The target was an MmcQ/YjbR family DNA-binding protein from Pseudomonadota.

Target sequence: MTSWQVAHELALSLPHAEERDHFGSPSFRVGGKIFAQLSKQSSKHDREAPRALVKLSSADQAALTLSDPETFSLVPSWGQHGWTYIELATADTSMLHDLLWQSWRLVAPRKWIAAHEARNRDFVR

Starting nanobody, numbered sequentially along the chain: QLQLVESGGGLVQAGGSMRLSCAASRNIINYLVGWHRQAPGKQRELVAKIFGGETSYADSVKGRFTISRDNTKNTVYLQMNSLKVEDTAVYYCAAASDMDAPTYWGQGTQVTVSS

Predicted starting complex, target first:
Amino acid sequence: MTSWQVAHELALSLPHAEERDHFGSPSFRVGGKIFAQLSKQSSKHDREAPRALVKLSSADQAALTLSDPETFSLVPSWGQHGWTYIELATADTSMLHDLLWQSWRLVAPRKWIAAHEARNRDFVR
Amino acid sequence: QLQLVESGGGLVQAGGSMRLSCAASRNIINYLVGWHRQAPGKQRELVAKIFGGETSYADSVKGRFTISRDNTKNTVYLQMNSLKVEDTAVYYCAAASDMDAPTYWGQGTQVTVSS
């Protein structure tokens, strides 16, 4: 299970991530493209189950929604574009972090993906 | 191309009620639709949204405002009860067909609440 605060921190930790409002919910963007959204943070008057929303490949979306439907579901009408709900109450934090990266890679400018991958391959010690 | 036209605004006394309508030029059953408002000198803020039968409200309007839709009329409503002077604003309807799709906005309808 993953808290709303941890999910928010993870989304912002990705390179070039910028937070912006989207119909009252935080969206996280790279190069102007949304790679994730969180449900509105619960207020003392309204306690909704927190969800994240990410873009996945069709293969990953199908596999996750089939194998763990409690955690993963299609966004109604938008699921065909890869948008997938993740129930934070049942989501593993390490898995959420990996899926945020996968979504980021699907939408980020190629130059920024290449720059990140070059840093990760640097074994100079 | 989606067009949105708000109607139903006007002058109302505090404590009164008013219903706003947002008529869409096409079927919006699969759209995220929201009512926003902008008071003079303030930033535009979300008031209420509806998507797939789920609704959400700003804290300032919970219990007083209700968003609903009639898909047979391509129309989204905002029922506003127990109106307060601070609800005075231009109310805008907004809609998006997908997370990355452009947001479409209406031209707005004025709501003025007098004491």
């Amino acid at each position: 299970m993953t808290s709303w605060q941890v999910a928010h921190e993870l989304a912002l930790s990705l390179p070039h991530a910028e937070e912006r409002d989207h119909f009252g919910s935080p969206s996280f963007r790279v190069g102007g493209k949304i790679f994730a959204q969180l449900s509105k943070q619960s207020s003392k008057h309204d306690r909704e189950a927190p969800r994240a929303l990410v873009k996945l490949s069709s293969a990953d979306q199908a596999a996750l929604t089939l194998s763990d439907p409690e955690t993963f579901s299609l966004v109604p009408s938008w699921g065909q574009h890869g948008w997938t709900y993740i129930e934070l109450a049942t989501a593993d934090t390490s898995m959420l972090h990996d899926l945020l990266w996968q979504s980021w890679r699907l939408v980020a400018p190629r130059k920024w993906i290449a720059a990140h991958e070059a840093r990760n391959r640097d074994f100079v010690r | 191309q989606l067009q949105l036209v708000e109607s139903g605004g006007g002058l109302v006394q505090a404590g009164g009620s008013m219903r706003l309508s947002c008529a869409a030029s096409r079927n919006i059953i699969n759209y995220l639709v929201g009512w926003h408002r902008q008071a003079p000198g303030k930033q535009r803020e979300l008031v209420a949204k509806i998507f797939g039968g789920e609704t959400s409200y700003a804290d300032s309007v919970k219990g007083r405002f209700t968003i609903s839709r009639d898909n047979t009329k391509n129309t989204v409503y905002l029922q506003m009860n127990s109106l307060k002077v601070e609800d005075t604003a231009v109310y805008y309807c907004a809609a998006a067909s997908d997370m990355d799709a452009p947001t479409y906005w209406g031209q707005g309808t004025q709501v003025t609440v007098s004491s």

All structures and binding outcomes described here were computed, and none was measured experimentally.

## Candidate 1: N30G

The starting nanobody served as the initial reference. Its CDR1 residue N30 lay against target S77, hydrogen-bonded to it, and formed a backbone hydrogen bond with target W78. In the prediction, N30G rendered the binder far less sticky toward the target. No reliable binding geometry emerged, but glycine presumably gave up the side-chain contact and loosened the loop.

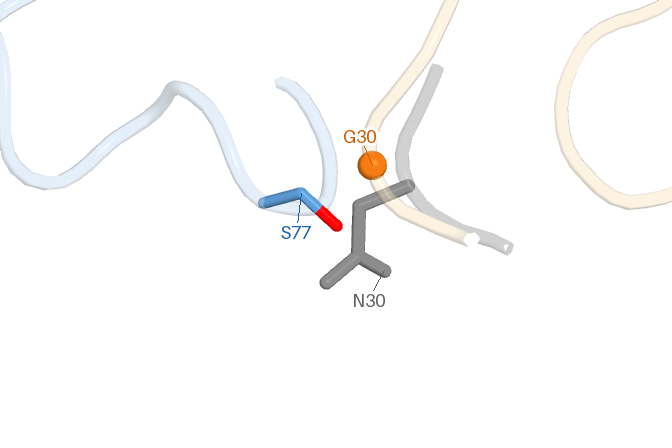
N30G laid onto the reference pose beside target S77, with the old side chain gray, the new residue orange and the target blue. Throughout, dashed lines are the polar contacts of just the one model drawn; the description keeps to bonds found in a majority of the models.

## Candidate 2: L32F

L32F introduced an aromatic ring into CDR1, where leucine had touched target F23 and W78. As long as it was included, the binder was predicted to underperform the reference by a wide margin. The complex could not be modelled with confidence; the rigid ring may have been too large for the space beside two target aromatics.

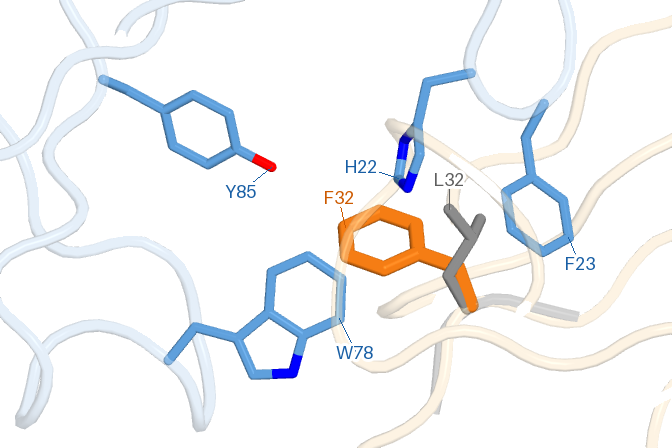
L32F on the reference pose, with target H22, F23, W78 and Y85.

## Candidate 3: T103N

T103, in the binder's CDR3, rested against target F23. With T103N swapped in, the nanobody ended up a much weaker predicted binder. Its placement was uncertain, although asparagine lacks the methyl group with which threonine could have met the nonpolar ring.

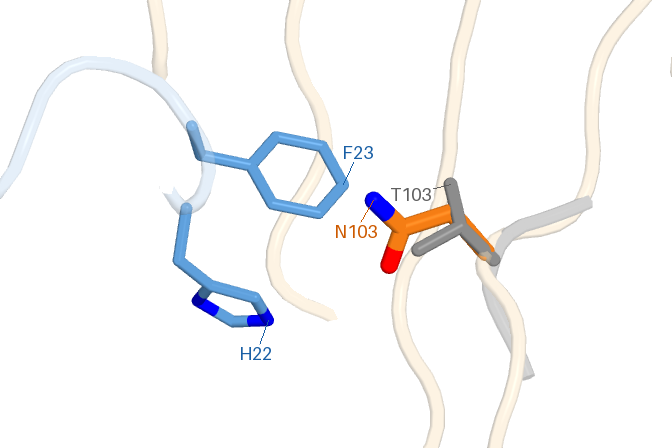
T103N on the reference pose, with target H22 and F23.

## Candidate 4: S97G

S97G removed the side chain of a CDR3 serine whose backbone hydrogen-bonded to target W78. The replacement made the modelled binder adhere far less well and left no dependable structure. Glycine can form the same backbone bond, so the cost may have lain in a more flexible loop.

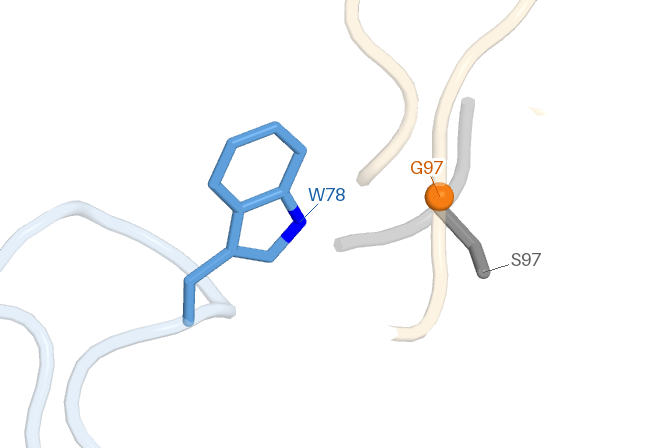
S97G on the reference pose, with target W78.

## Candidate 5: K49L

In CDR2, K49 lay along target F23 and hydrogen-bonded both to that residue's backbone and to target S25. While it carried K49L, the binder was expected to fall short of the reference. The new contacts were unresolved, but leucine, though suitably nonpolar for the ring, could supply neither side-chain hydrogen bond, which probably explained the loss.

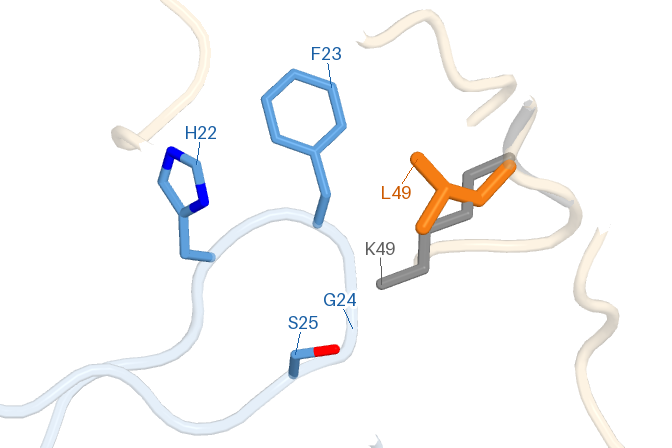
K49L on the reference pose, with target H22, F23, G24 and S25.

## Candidate 6: G34W

G34W placed the largest side chain at a CDR1 position that had only grazed target F23. The exchange produced a far weaker binder in the calculation, with no settled orientation on the target. The absence of a side chain here may have been what left room for F23.

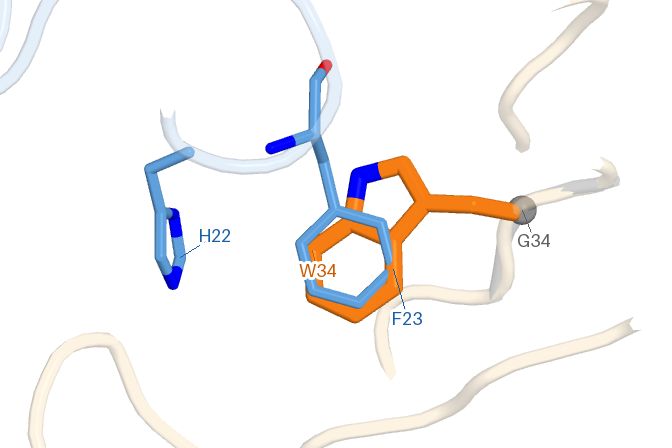
G34W on the reference pose, with target H22 and F23.

## Candidate 7: A96Y

The small CDR3 residue A96 also contacted target F23. In the model, A96Y left the binder with a much poorer hold on the target. No trustworthy arrangement was found, and a plausible reading was that tyrosine overfilled the space next to the target ring.

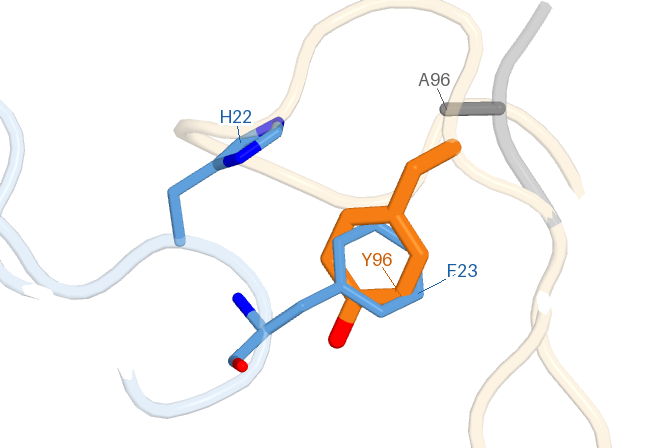
A96Y on the reference pose, with target H22 and F23.

## Candidate 8: L32V

L32V shortened the CDR1 side chain that met target F23 and W78. With valine present, the binder trailed the reference badly in predicted affinity. Its contacts could not be assigned, but valine may have failed to reach both rings. Together with L32F, this suggested that hydrophobic character alone was insufficient.

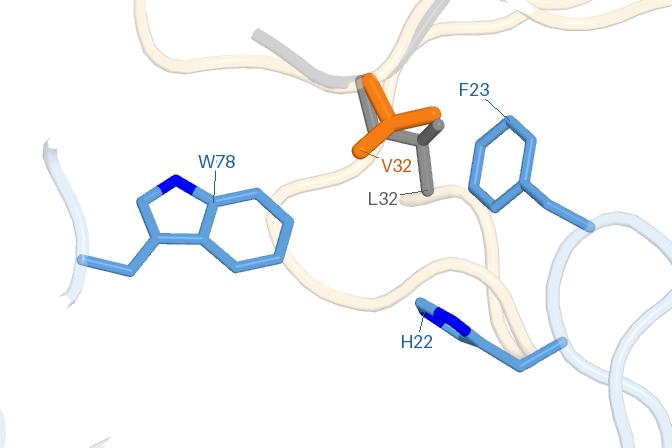
L32V on the reference pose, with target H22, F23 and W78.

## Candidate 9: G34N

G34N added a modest polar side chain where the CDR1 glycine had scarcely reached target F23. Once asparagine was swapped in, computed binding was much weaker and the docking uncertain. Since asparagine and tryptophan differ greatly in chemistry, lack of room was the simplest shared explanation.

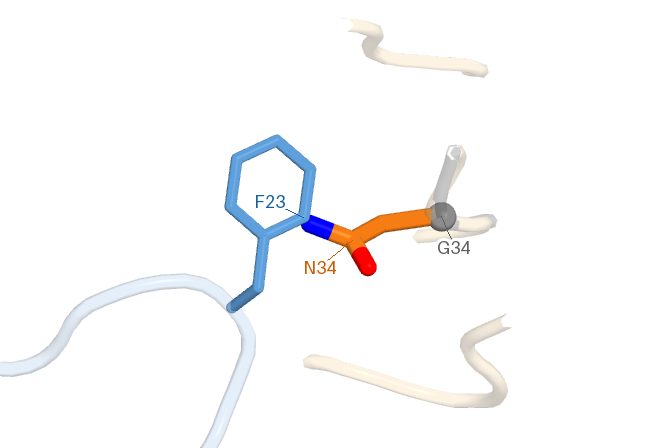
G34N on the reference pose, with target F23.

## Candidate 10: S97M

S97M put a long, nonpolar side chain on the CDR3 residue that bonded through its backbone to target W78. This rendered the binder less sticky in the prediction, though the drop was smaller than with glycine. The structure was too uncertain to show why; serine's small hydroxyl may have helped to shape the loop.

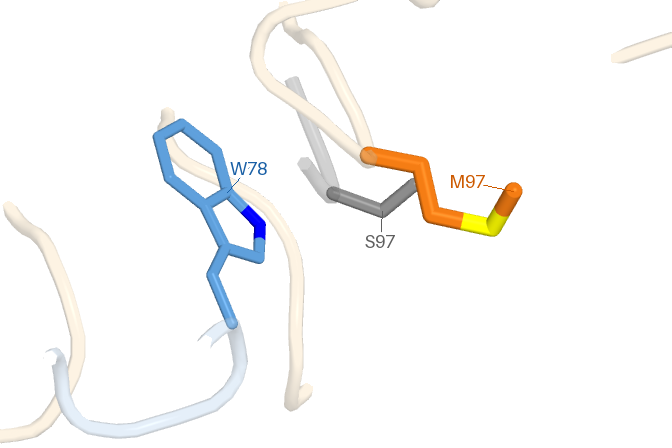
S97M shown with target W78.

## Candidate 11: A96I

A96I exchanged the CDR3 methyl group touching target F23 for a branched hydrocarbon. As long as isoleucine occupied the position, the binder was predicted to lag far behind the reference. No convincing complex was obtained. Isoleucine suits an aromatic neighbour chemically, so its bulk was the likelier obstacle.

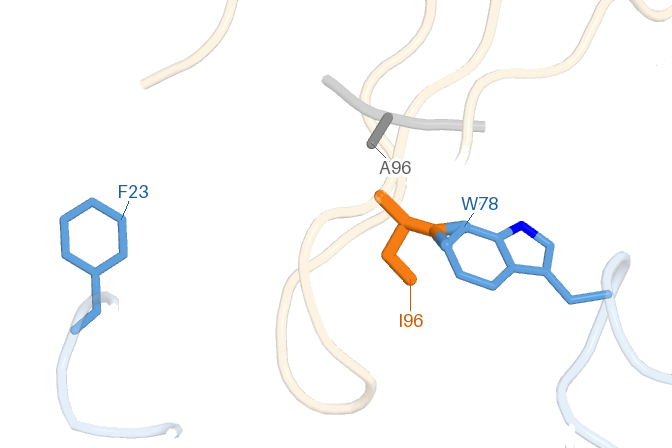
A96I shown with target F23 and W78.

## Candidate 12: A96T

A96T gave the same CDR3 position, where alanine touched target F23, a short branch bearing a methyl and a hydroxyl. With threonine swapped in, the nanobody ended up a far stronger predicted binder and became the reference.

T96 kept the contact with F23 and also reached target W78, engaging the same two rings as binder L32. Threonine was probably large enough to fill a gap left by alanine without the crowding inferred for isoleucine and tyrosine. No hydrogen bond from its hydroxyl to the target was evident, which pointed toward fit as the explanation.

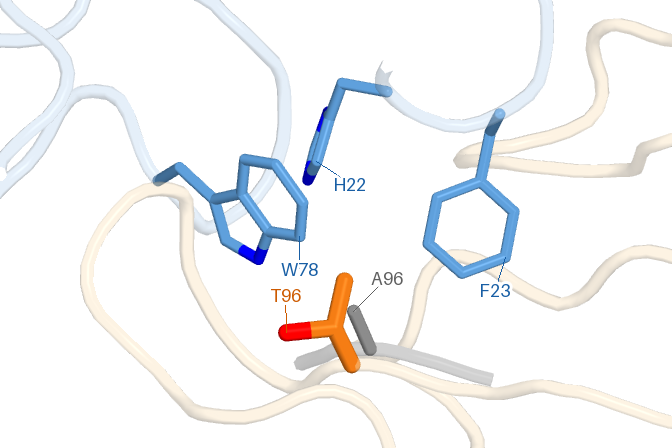
A96T shown with target H22, F23 and W78.

## Candidate 13: M99P

M99P was made on the reference that now carried T96. The CDR3 methionine had reached across target H22, I34, Q37, L53, W78 and W83. In the model, proline made the binder far less adherent, and its position on the target was doubtful. The short ring probably could not cover this largely nonpolar patch and may also have distorted the loop.

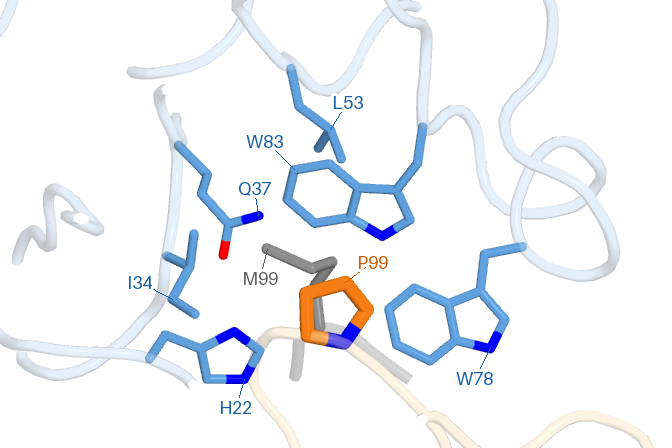
M99P on the reference pose, with target H22, I34, Q37, L53, W78 and W83.

## Candidate 14: L32I

L32I kept the volume of the CDR1 side chain against target F23 and W78 but moved its branch toward the backbone. With this replacement included, the binder was expected to underperform the reference severely. Although no reliable structure was available, the result for an isomer implied that leucine's particular shape mattered.

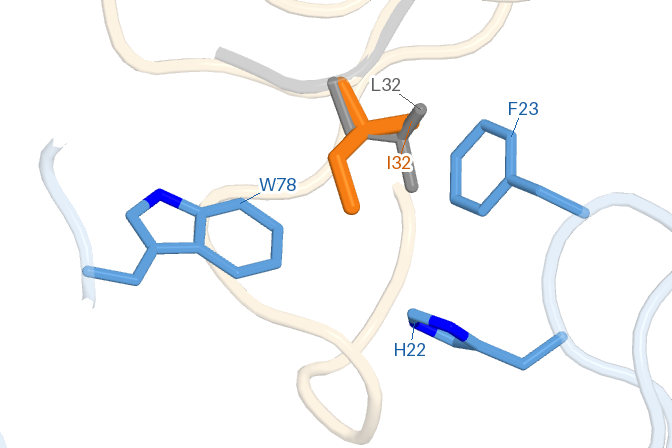
L32I on the reference pose, with target H22, F23 and W78.

## Candidate 15: S97D

S97D brought a negative charge to the CDR3 position whose backbone bonded to target W78. Swapping in aspartate yielded a much weaker computed binder whose contacts could not be established. The carboxylate may have been costly to shield from water, or it may simply have been another poor substitute for serine within the loop.

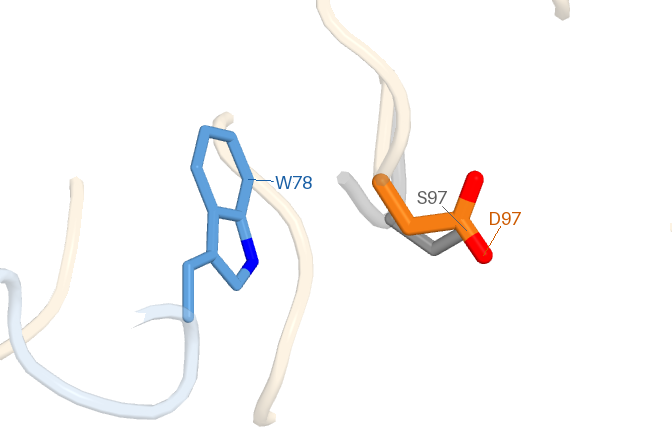
S97D on the reference pose, with target W78.

## Candidate 16: F51L

F51, in the binder's CDR2, lay against V75, P76 and W78 of a target loop. In the prediction, F51L rendered the binder stickier toward the target, and it joined A96T in the reference.

L51 touched P76 and W78 but no longer V75. Nearby, binder E54 gained contacts with target P76 and Y85, including a hydrogen bond to the latter. Elsewhere, binder M99 lost its contact with target Q37, and binder D100 lost a salt bridge with target K55. The smaller side chain may have let CDR2 settle closer to the target, with the gains at E54 outweighing these losses.

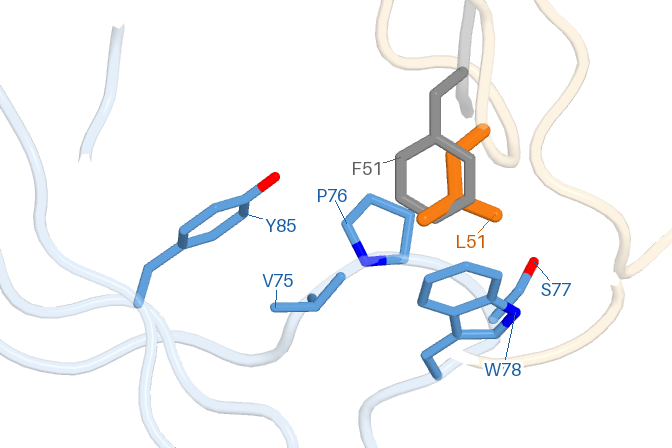
F51L shown with target V75, P76, S77, W78 and Y85.

## Candidate 17: A95R

A95R installed a long, positively charged side chain at a CDR3 position in only marginal contact with target F23. While arginine was present, predicted binding fell far below that of the reference. The binder could not be placed reliably, and so slight an original contact explained little. Arginine may have disturbed the base of the loop.

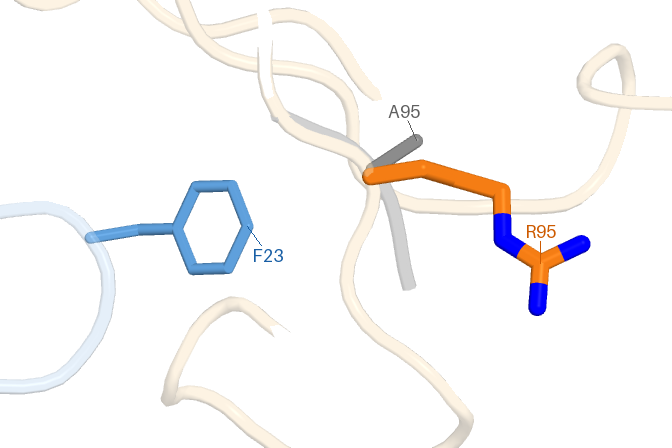
A95R on the reference pose, with target F23.

## Candidate 18: S97N

S97N substituted a neutral amide for the CDR3 serine hydrogen-bonded by its backbone to target W78. After the exchange, the nanobody ended up a far weaker binder in the model.

N97 retained the backbone bond, but binder N30 lost its hydrogen bond to target S77, binder D98 lost one to target H81, and framework H36 parted from target F23. Alongside the glycine, methionine and aspartate results, this suggested that serine supported a loop conformation on which other contacts depended.

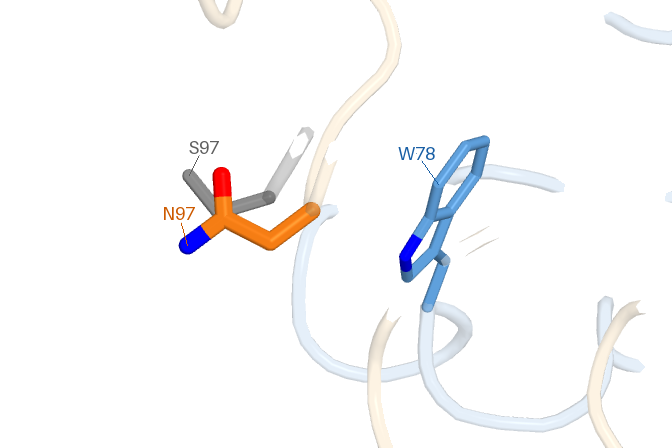
S97N shown with target W78.

## Candidate 19: D100N

D100N removed the charge from a CDR3 residue that rested against target K33, while preserving its size. The replacement gave the binder a firmer predicted hold on the target and was carried forward.

N100 still touched K33, and it now also contacted target I34 and hydrogen-bonded to its backbone. Binder M99 regained its contact with target Q37. Unlike a carboxylate, an amide can donate a hydrogen bond, which may have suited the backbone of this target strand. The salt bridge to target K55 was already absent from the reference, so the charge was probably cheap to give up.

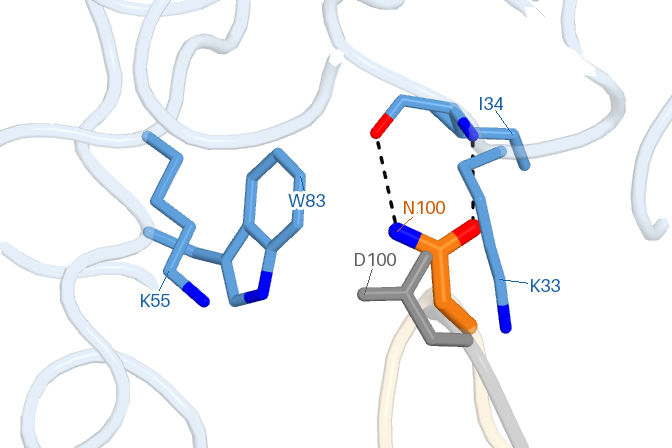
D100N shown with target K33, I34, K55 and W83.

## What the predictions favored

The best design of the series combined A96T, F51L and D100N. It had a confidently modelled interface and was predicted to bind far better than the starting nanobody.

Final sequence: QLQLVESGGGLVQAGGSMRLSCAASRNIINYLVGWHRQAPGKQRELVAKILGGETSYADSVKGRFTISRDNTKNTVYLQMNSLKVEDTAVYYCAATSDMNAPTYWGQGTQVTVSS

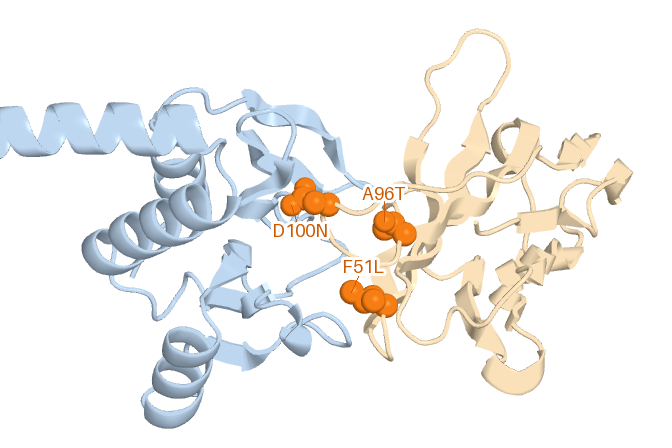
The final complex, with the target pale blue, the binder pale orange and the side chains of L51, T96 and N100 as orange spheres.

The predictions favored a binder that fitted closely around two aromatic residues in the target's loops, F23 and W78. Binder L32 and T96 touched both, and the preferred side chains were specifically leucine at 32 and the compact threonine at 96. Binder H36, L46, A94 and T103 further surrounded F23, as did K49, which combined a nonpolar stem with a hydrogen-bonding tip. Beside W78, leucine was preferred to phenylalanine at binder position 51, while the long, flexible M99 extended onto the neighbouring strands.

Polar binder residues completed the favored interface. N30 bonded to target S77, E54 to target R51 and Y85, D59 to target K40, and D98 to target H81 and W83, although the three acidic residues were never varied. Serine was preferred at binder position 97, and a neutral amide at 100.

The predictions argued against adding a side chain at binder G34, placing arginine at 95 or bulky residues at 96, and reshaping L32 or S97. They also disfavored giving up the side-chain hydrogen bonds of N30 and K49, or trading the packing of M99 and T103 for proline and asparagine, respectively.